# Minibinder mutations against an Alphaproteobacteria nitric oxide synthase

Target, nitric oxide synthase (possibly a single domain): MSSGNRRAGIFVATMTGLADLCAEEIESALAAAGVACERQLMDGLDSSAFADFDLLVIVSSTYGHGEIPDNGQALFTALEAGADLSGKDYVVFALGDRTYSDTFCAAGERWDQVMSACGASRVVDVECHDASSGTLAEDVAGEWAAGWAPAIA

Starting binder, 93 residues: MKEYFEEESPSGFIRKARKIIREAIEKGDVELLREFLEYLRENFGASAEEIGDFVSSVLIERGLPEYIEFFRERLAEKEDYTEVIRELFEKIR

The predicted pose of the binder on its target:
């Protein structure tokens, strides 16, 4: 059957698994809106992994001095080297912590910049969840996705 | 402990870790929480920030977000988690 309309790829960069938990809630929200989706970790990927999807959902934690998790580095580096994502839509959900204000949401901003530089179109602004906010990251992720998923279904 | 987490997806790992932390907090079991947080550090290389995040998630679930900042700051000051955990349990008791 046609996969050409509204197929989302959810790509997860995580150190301990919280971004994957967030991605599960996003996956559920997309499925509830009727958007076919596939969730995968970024381990070992390059930009060819994006080819079969209309919407690219980046879910990433931020660690250290604003760094992208190790499992996302190969994909990020490949995108920095250049890729043509014209015609693709994307969103970014990122984990951060305002306690470290210099690097809050740095990974999310880096993903947003590289995806846009490769020609993908931003559906909504980067969503950054603040670990110090008193809210659960996965709840925020699900609610965020439920907010925009109907518009792209 | 390792067998408990074998073959877990990253999201599954988070769920199981939170379950252990939740149990320790509910029982006031300082030693269980200390042992588990040290396990995370030693076997998965978890930073003090990451350890703080695991505990913070459980505090949020229990309706105790006001203790998150205290716990994170105290973890950054100490290498021995026992004292910080005892102080936390005293505050939430």
């Amino acid at each position: 059957m046609s996969s050409g309309n509204r197929r989302a790829g959810i790509f997860v960069a995580t150190m301990t698994g919280l971004a994957d938990l967030c991605a599960e809630e996003i996956e559920s929200a997309l499925a509830a809106a009727g958007v076919a989706c596939e969730r995968q970790l970024m381990d070992g990927l390059d930009s060819s992994a994006f080819a079969d999807f209309d919407l690219l959902v980046i879910v990433s934690s931020t660690y250290g001095h604003g760094e992208i998790p190790d499992n996302g580095q190969a994909l990020f580096t490949a995108l920095e080297a250049g890729a043509d994502l014209s015609g693709k839509d994307y969103v970014v959900f990122a984990l951060g912590d305002r306690t470290y204000s210099d690097t809050f949401c740095a990974a999310g901003e880096r993903w947003d910049q590289v995806m846009s530089a490769c020609g993908a179109s931003r559906v909504v602004d980067v969503e950054c969840h603040d670990a110090s906010s008193g809210t659960l990251a996965e709840d925020v992720a699900g609610e965020w996705a439920a907010g925009w998923a109907p518009a792209i279904a | 402990m390792k067998e408990y987490f074998e073959e877990e997806s990253p999201s599954g790992f988070i769920r199981k870790a939170r379950k252990i932390i939740r149990e320790a907090i509910e029982k006031g079991d300082v030693e269980l929480l200390r042992e588990f947080l040290e396990y995370l550090r030693e076997n998965f290389g978890a930073s003090a920030e990451e350890i703080g995040d695991f505990v913070s998630s459980v505090l949020i679930e229990r309706g105790l977000p006001e203790y998150i900042e205290f716990f994170r700051e105290r973890l950054a000051e100490k290498e021995d988690y026992t004292e910080v955990i005892r102080e936390l349990f005293e505050k939430i008791r």

All structures and binding effects described here were computed, and none was measured.

## Trial 1: I14A/E49Q

Binder I14, on helix 1, lay against target T16, G17, L18 and L21. E49, on helix 3, touched target Y100 and sat near the like-charged D97. Computed binding went up, and this design became the template.

A14 kept all but the T16 contact, and Q49 met both D97 and Y100. Binder E50 gained a hydrogen bond to T16, while D53 and F54 reached L18. Less bulk may have allowed a closer fit, and the amide may have eased repulsion, but neither mutation was tested alone.

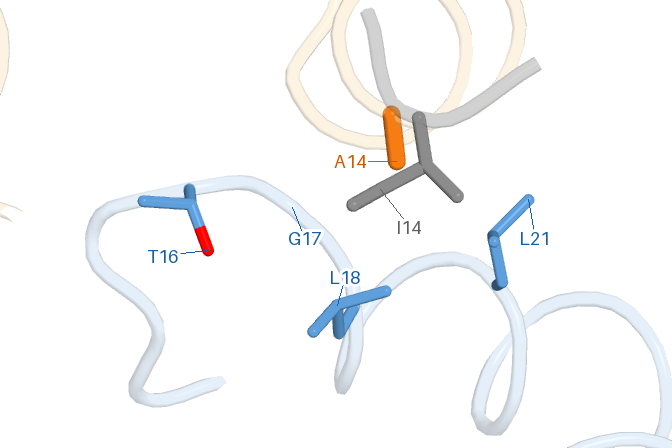
I14A with target T16, G17, L18 and L21, showing the old side chain in gray, the new one in orange and target residues in blue. These views use one predicted model apiece and draw its polar contacts as dashes; some don't hold up in repeat predictions, and the text doesn't count them.

## Trial 2: A14E/E73Q

Binder A14 contacted target G17, L18 and L21, while E73, on helix 4, only grazed target T99. Predicted affinity stayed about level, and the template was kept.

E14 left L21 but hydrogen-bonded to the L18 backbone, and Q73 remained peripheral. Binder E50 lost its bond to T16, so gains and losses may have cancelled.

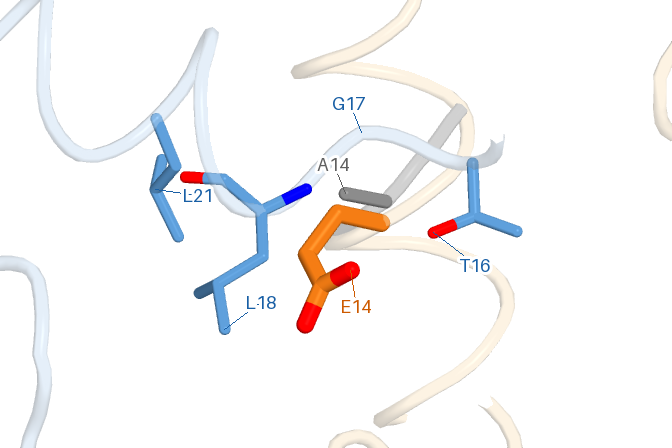
A14E beside target T16, G17, L18 and L21.

## Trial 3: S57M/I68Y

Binder S57, on helix 3, brushed target L136, and I68, on helix 4, rested on target S132. The pair underperformed in silico and was dropped.

M57 reached L18 and Y68 hydrogen-bonded to D97, but the binder lost its Q49 contact with D97 and its E50 bond to T16. The added bulk may have displaced helix 3.

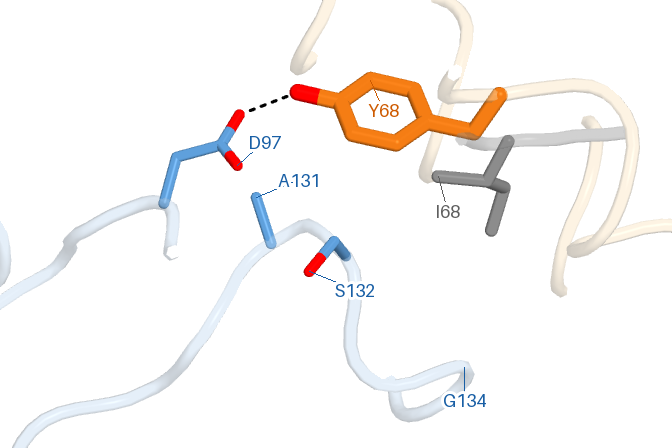
I68Y with target D97, A131, S132 and G134.

## Trial 4: E50Q/I68S

Binder E50, on helix 3, hydrogen-bonded to target T16, and I68 touched target S132. The calculation showed no clear preference, so the template stood.

Q50 touched T16 without the bond, and S68 made no lasting contact. Neither original interaction seemed essential here.

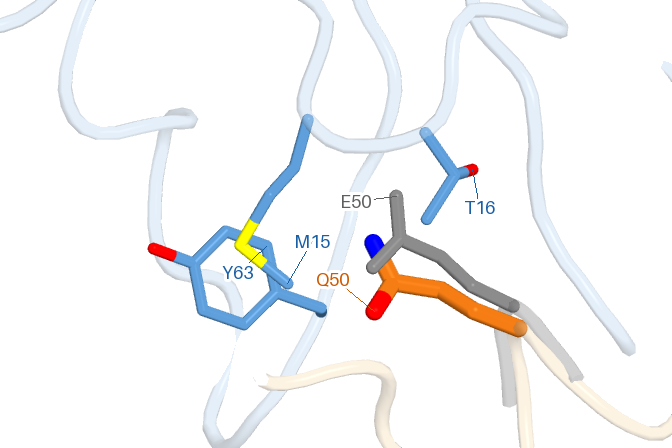
E50Q near target M15, T16 and Y63.

## Trial 5: S11Y/R15N

On helix 1, binder S11 hydrogen-bonded to target D20 and E24 and touched L21. R15 lay against L21 and formed a salt bridge with E24. Predicted affinity decreased sharply, and the pair was discarded.

Y11 kept the backbone bond to D20 but lost both side-chain bonds, while N15 scarcely reached L21. Stripping partners from two target carboxylates probably caused the drop, though each mutation's share was unknown.

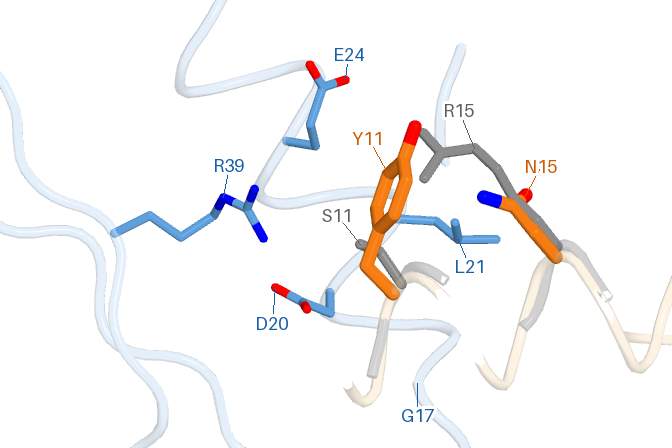
S11Y/R15N with target G17, D20, L21, E24 and R39.

## Trial 6: R15F

Binder R15, the partner of target L21 and E24, was changed alone. The calculation disfavored the mutation, and arginine stayed.

F15 held no stable target contact. An aromatic ring cannot replace a salt bridge, and this one did not settle against L21 either, which likely explained the loss.

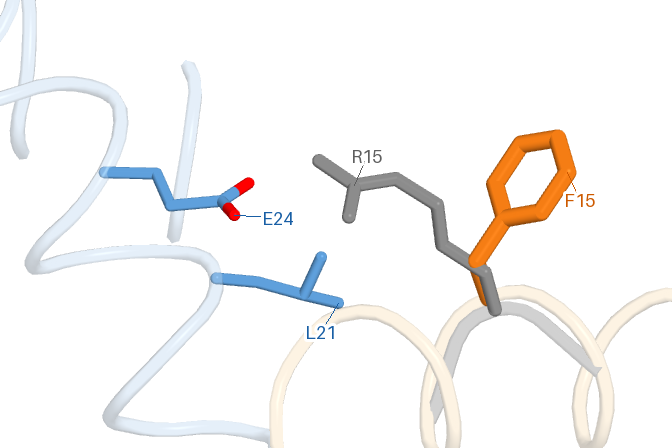
R15F beside target L21 and E24.

## Trial 7: F44A/R72V

Binder F44, on helix 2, skimmed target M15. R72, on helix 4, formed a salt bridge with target D97 and touched S132. Computed binding hardly moved, leaving the template in place.

A44 remained marginal, and V72 lay against T99 and Y100. The salt bridge appeared dispensable, perhaps offset by this new packing.

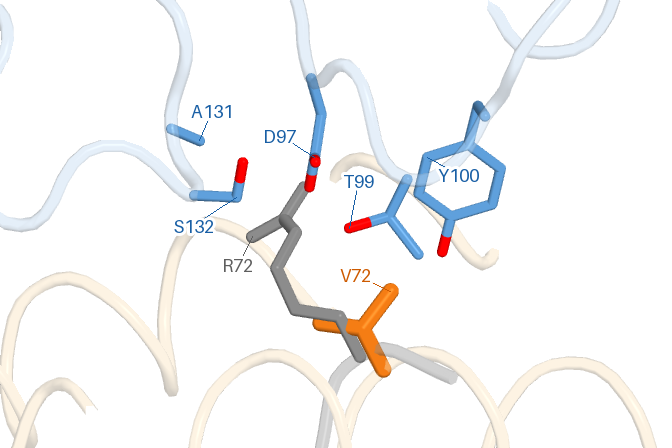
R72V with target D97, T99, Y100, A131 and S132.

## Trial 8: A76L

Binder A76, on helix 4, rested against target Y100. The variant performed like the template in silico and was not adopted.

L76 touched the same ring and found no new partner, so its extra carbons apparently added little.

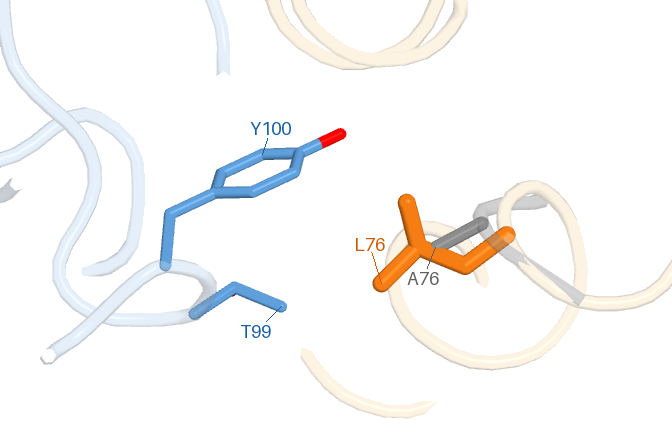
A76L near target T99 and Y100.

## Trial 9: E73I

Binder E73 had only glancing contact with target T99. Predicted affinity was essentially unchanged, and glutamate was retained.

I73 was equally peripheral, suggesting that a hydrophobic side chain had little to bury there.

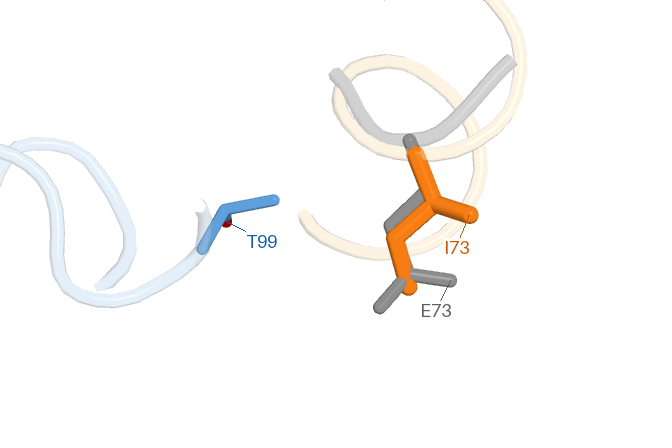
E73I beside target T99.

## Trial 10: R15K/E73T

Binder R15 engaged target L21 and E24, while E73 sat at the edge of target T99. By the score, the pair was on a par with the template, which remained.

K15 preserved both the L21 contact and the salt bridge, and T73 stayed marginal. A long, positive side chain seemed sufficient at position 15.

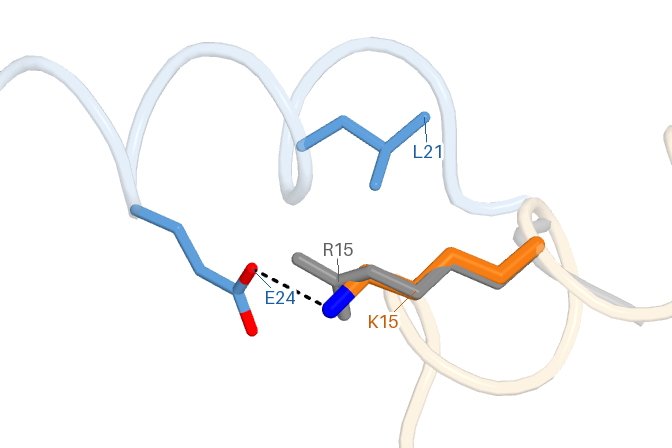
R15K with target L21 and E24.

## Trial 11: R15Q/R18M

On helix 1, binder R15 and R18 formed salt bridges with target E24 and E138, respectively. Computed binding went down, and both arginines were kept.

Q15 still touched L21 and M18 grazed it, but both bridges vanished. Lost charge pairing was the likely cause, although R18 was never changed alone.

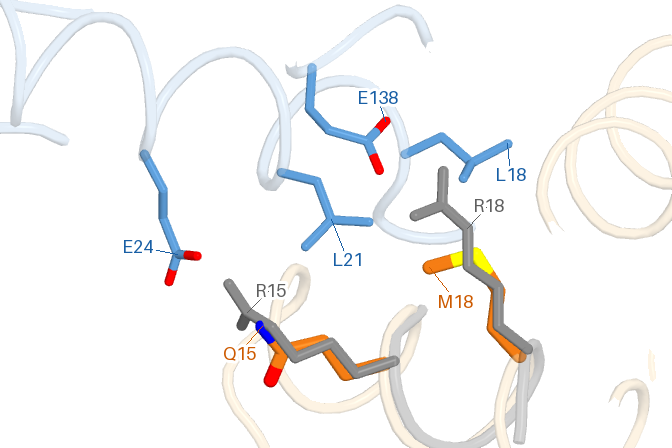
R15Q/R18M with target L18, L21, E24 and E138.

## Trial 12: E73Q

Binder E73, in faint contact with target T99, was replaced by its amide. The calculation was indifferent, and the template carried on.

Q73 made the same faint contact, so the negative charge seemed unimportant.

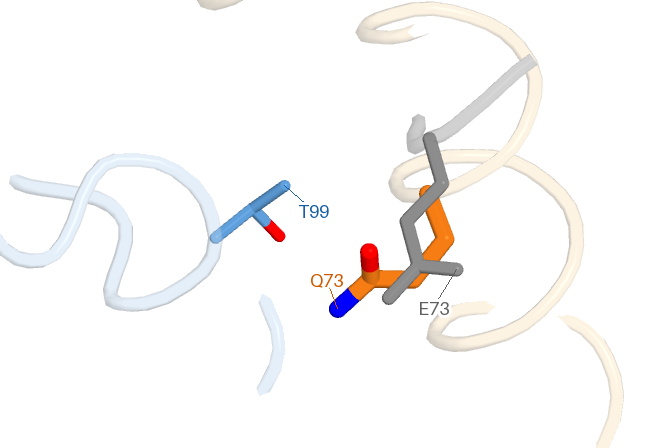
E73Q next to target T99.

## Trial 13: P10A/F44K

Binder P10, on helix 1, touched target D20 and L41, while F44 brushed target M15. This pair outperformed the template in silico and replaced it.

A10 kept the same partners, and K44 only skimmed M15 and T16. The contacts did not explain the gain or show which mutation supplied it.

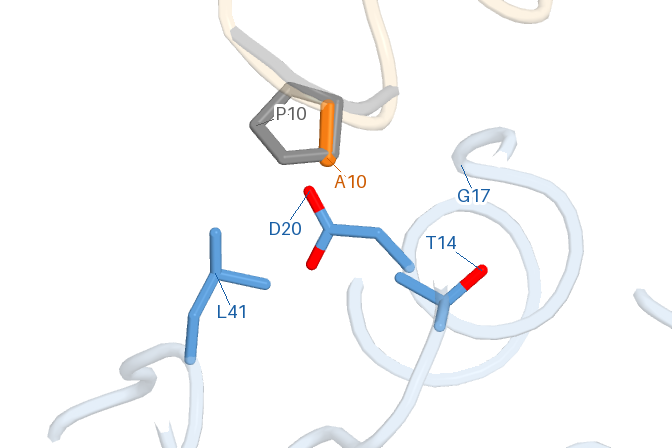
P10A with target T14, G17, D20 and L41.

## Trial 14: F54L/I60V

On helix 3, binder F54 lay against target T16 and L18, and I60 against the target loop of G134, T135 and L136. Predicted affinity increased, and both mutations entered the template.

L54 kept T16, and V60 kept the whole loop. Binder E50 gained hydrogen bonds to target S61 and the M15 backbone, although a few contacts elsewhere disappeared. Together, the smaller side chains may have let helix 3 seat better.

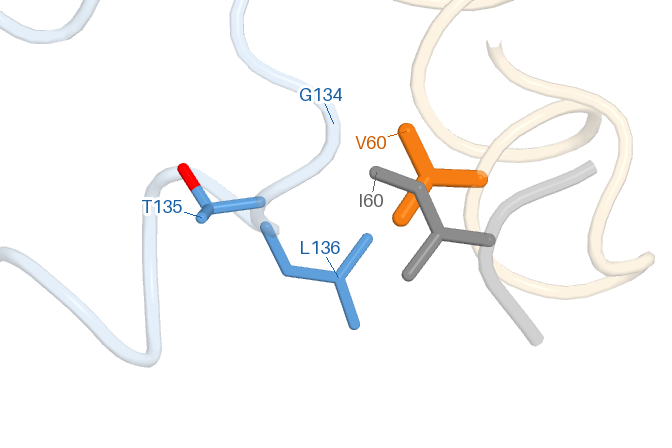
I60V against target G134, T135 and L136.

## Trial 15: E73R/A76L

Binder E73 now rested on target T99, and A76 on target Y100. Computed binding held steady, so neither mutation was carried forward.

R73 and L76 kept the same partners. Even charge reversal seemed to matter little at this edge.

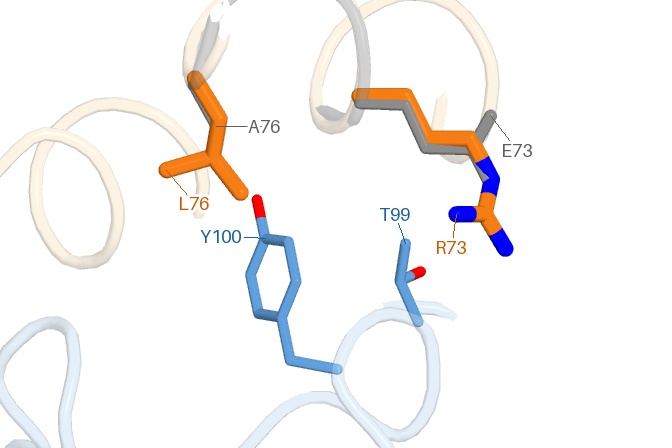
E73R/A76L with target T99 and Y100.

## Trial 16: A14D/D53E

Binder A14 touched target G17 and L21, while D53, on helix 3, sat near the like-charged target D97. The pair was far inferior by the score and was rejected.

D14 contacted G17 and L18, E53 met A131, and both D14 and binder R15 lost L21. Aspartate may have held its charge too close to a nonpolar patch. However, the longer glutamate had been tolerated at position 14, and D53E could also have been responsible.

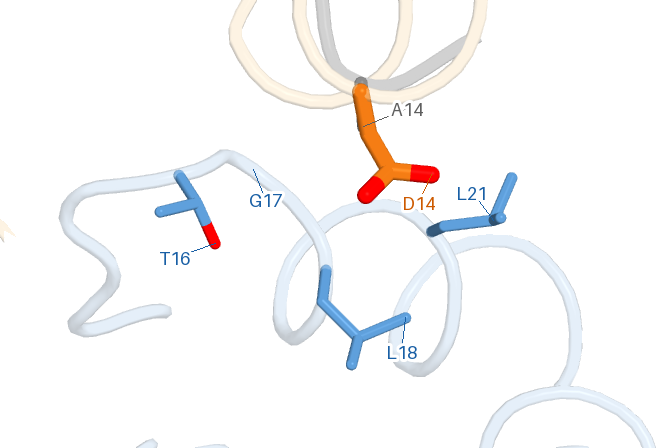
A14D beside target T16, G17, L18 and L21.

## Trial 17: R72N

Binder R72 lay against target D97 and formed a salt bridge with it. The calculation favored the mutation, which joined the template.

N72 hydrogen-bonded to D97 and touched T99. A compact amide may have satisfied the carboxylate while sparing the cost of ordering a long arginine. Valine had made no difference in an earlier pair, so shortening alone was probably insufficient.

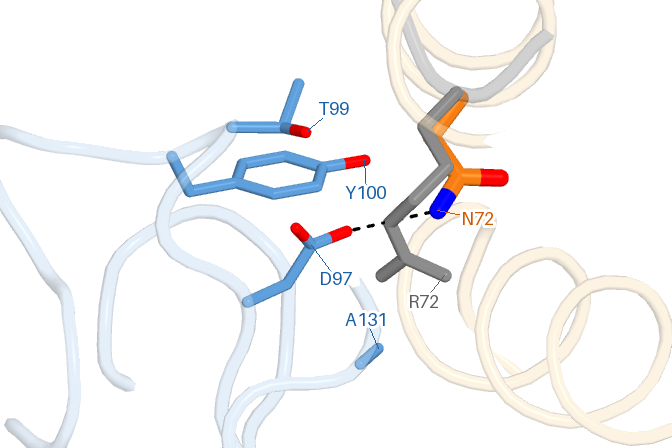
R72N with target D97, T99, Y100 and A131.

## The resulting design

The best design carried P10A/I14A/F44K/E49Q/F54L/I60V/R72N. It far outperformed the starting binder in silico, and its interface was predicted with confidence.

Final binder: MKEYFEEESASGFARKARKIIREAIEKGDVELLREFLEYLRENKGASAQEIGDLVSSVLVERGLPEYIEFFNERLAEKEDYTEVIRELFEKIR

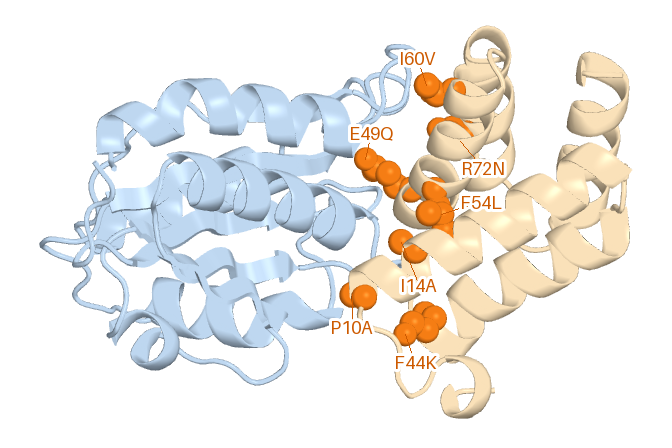
The whole final complex, with the target in pale blue, the binder in pale orange and side chains that differ from the start as orange spheres.

## What this target wants from a binder

On helix 1, the predictions favored partners for the target's acidic residues: serine at binder position 11 for D20 and E24, arginine or lysine at 15 for E24, and probably arginine at 18 for E138. Alanine suited 14, facing target G17 and L21.

On helix 3, they favored neutral glutamine at 49 near target Y63 and Y100, with E50 bonding to target M15 and S61. Modest hydrophobic side chains fitted best: leucine at 54 against target T16 and L18, and valine at 60 against G134 to L136. These substitutions were all tested in pairs. On helix 4, asparagine at 72 was individually favored opposite target D97, while 73 and 76 tolerated every replacement tried.

The predictions argued against removing the positive charge at binder position 15, and against the combinations S11Y/R15N, S57M/I68Y and A14D/D53E. Overall, they favored compact side chains and well-placed polar partners over added bulk.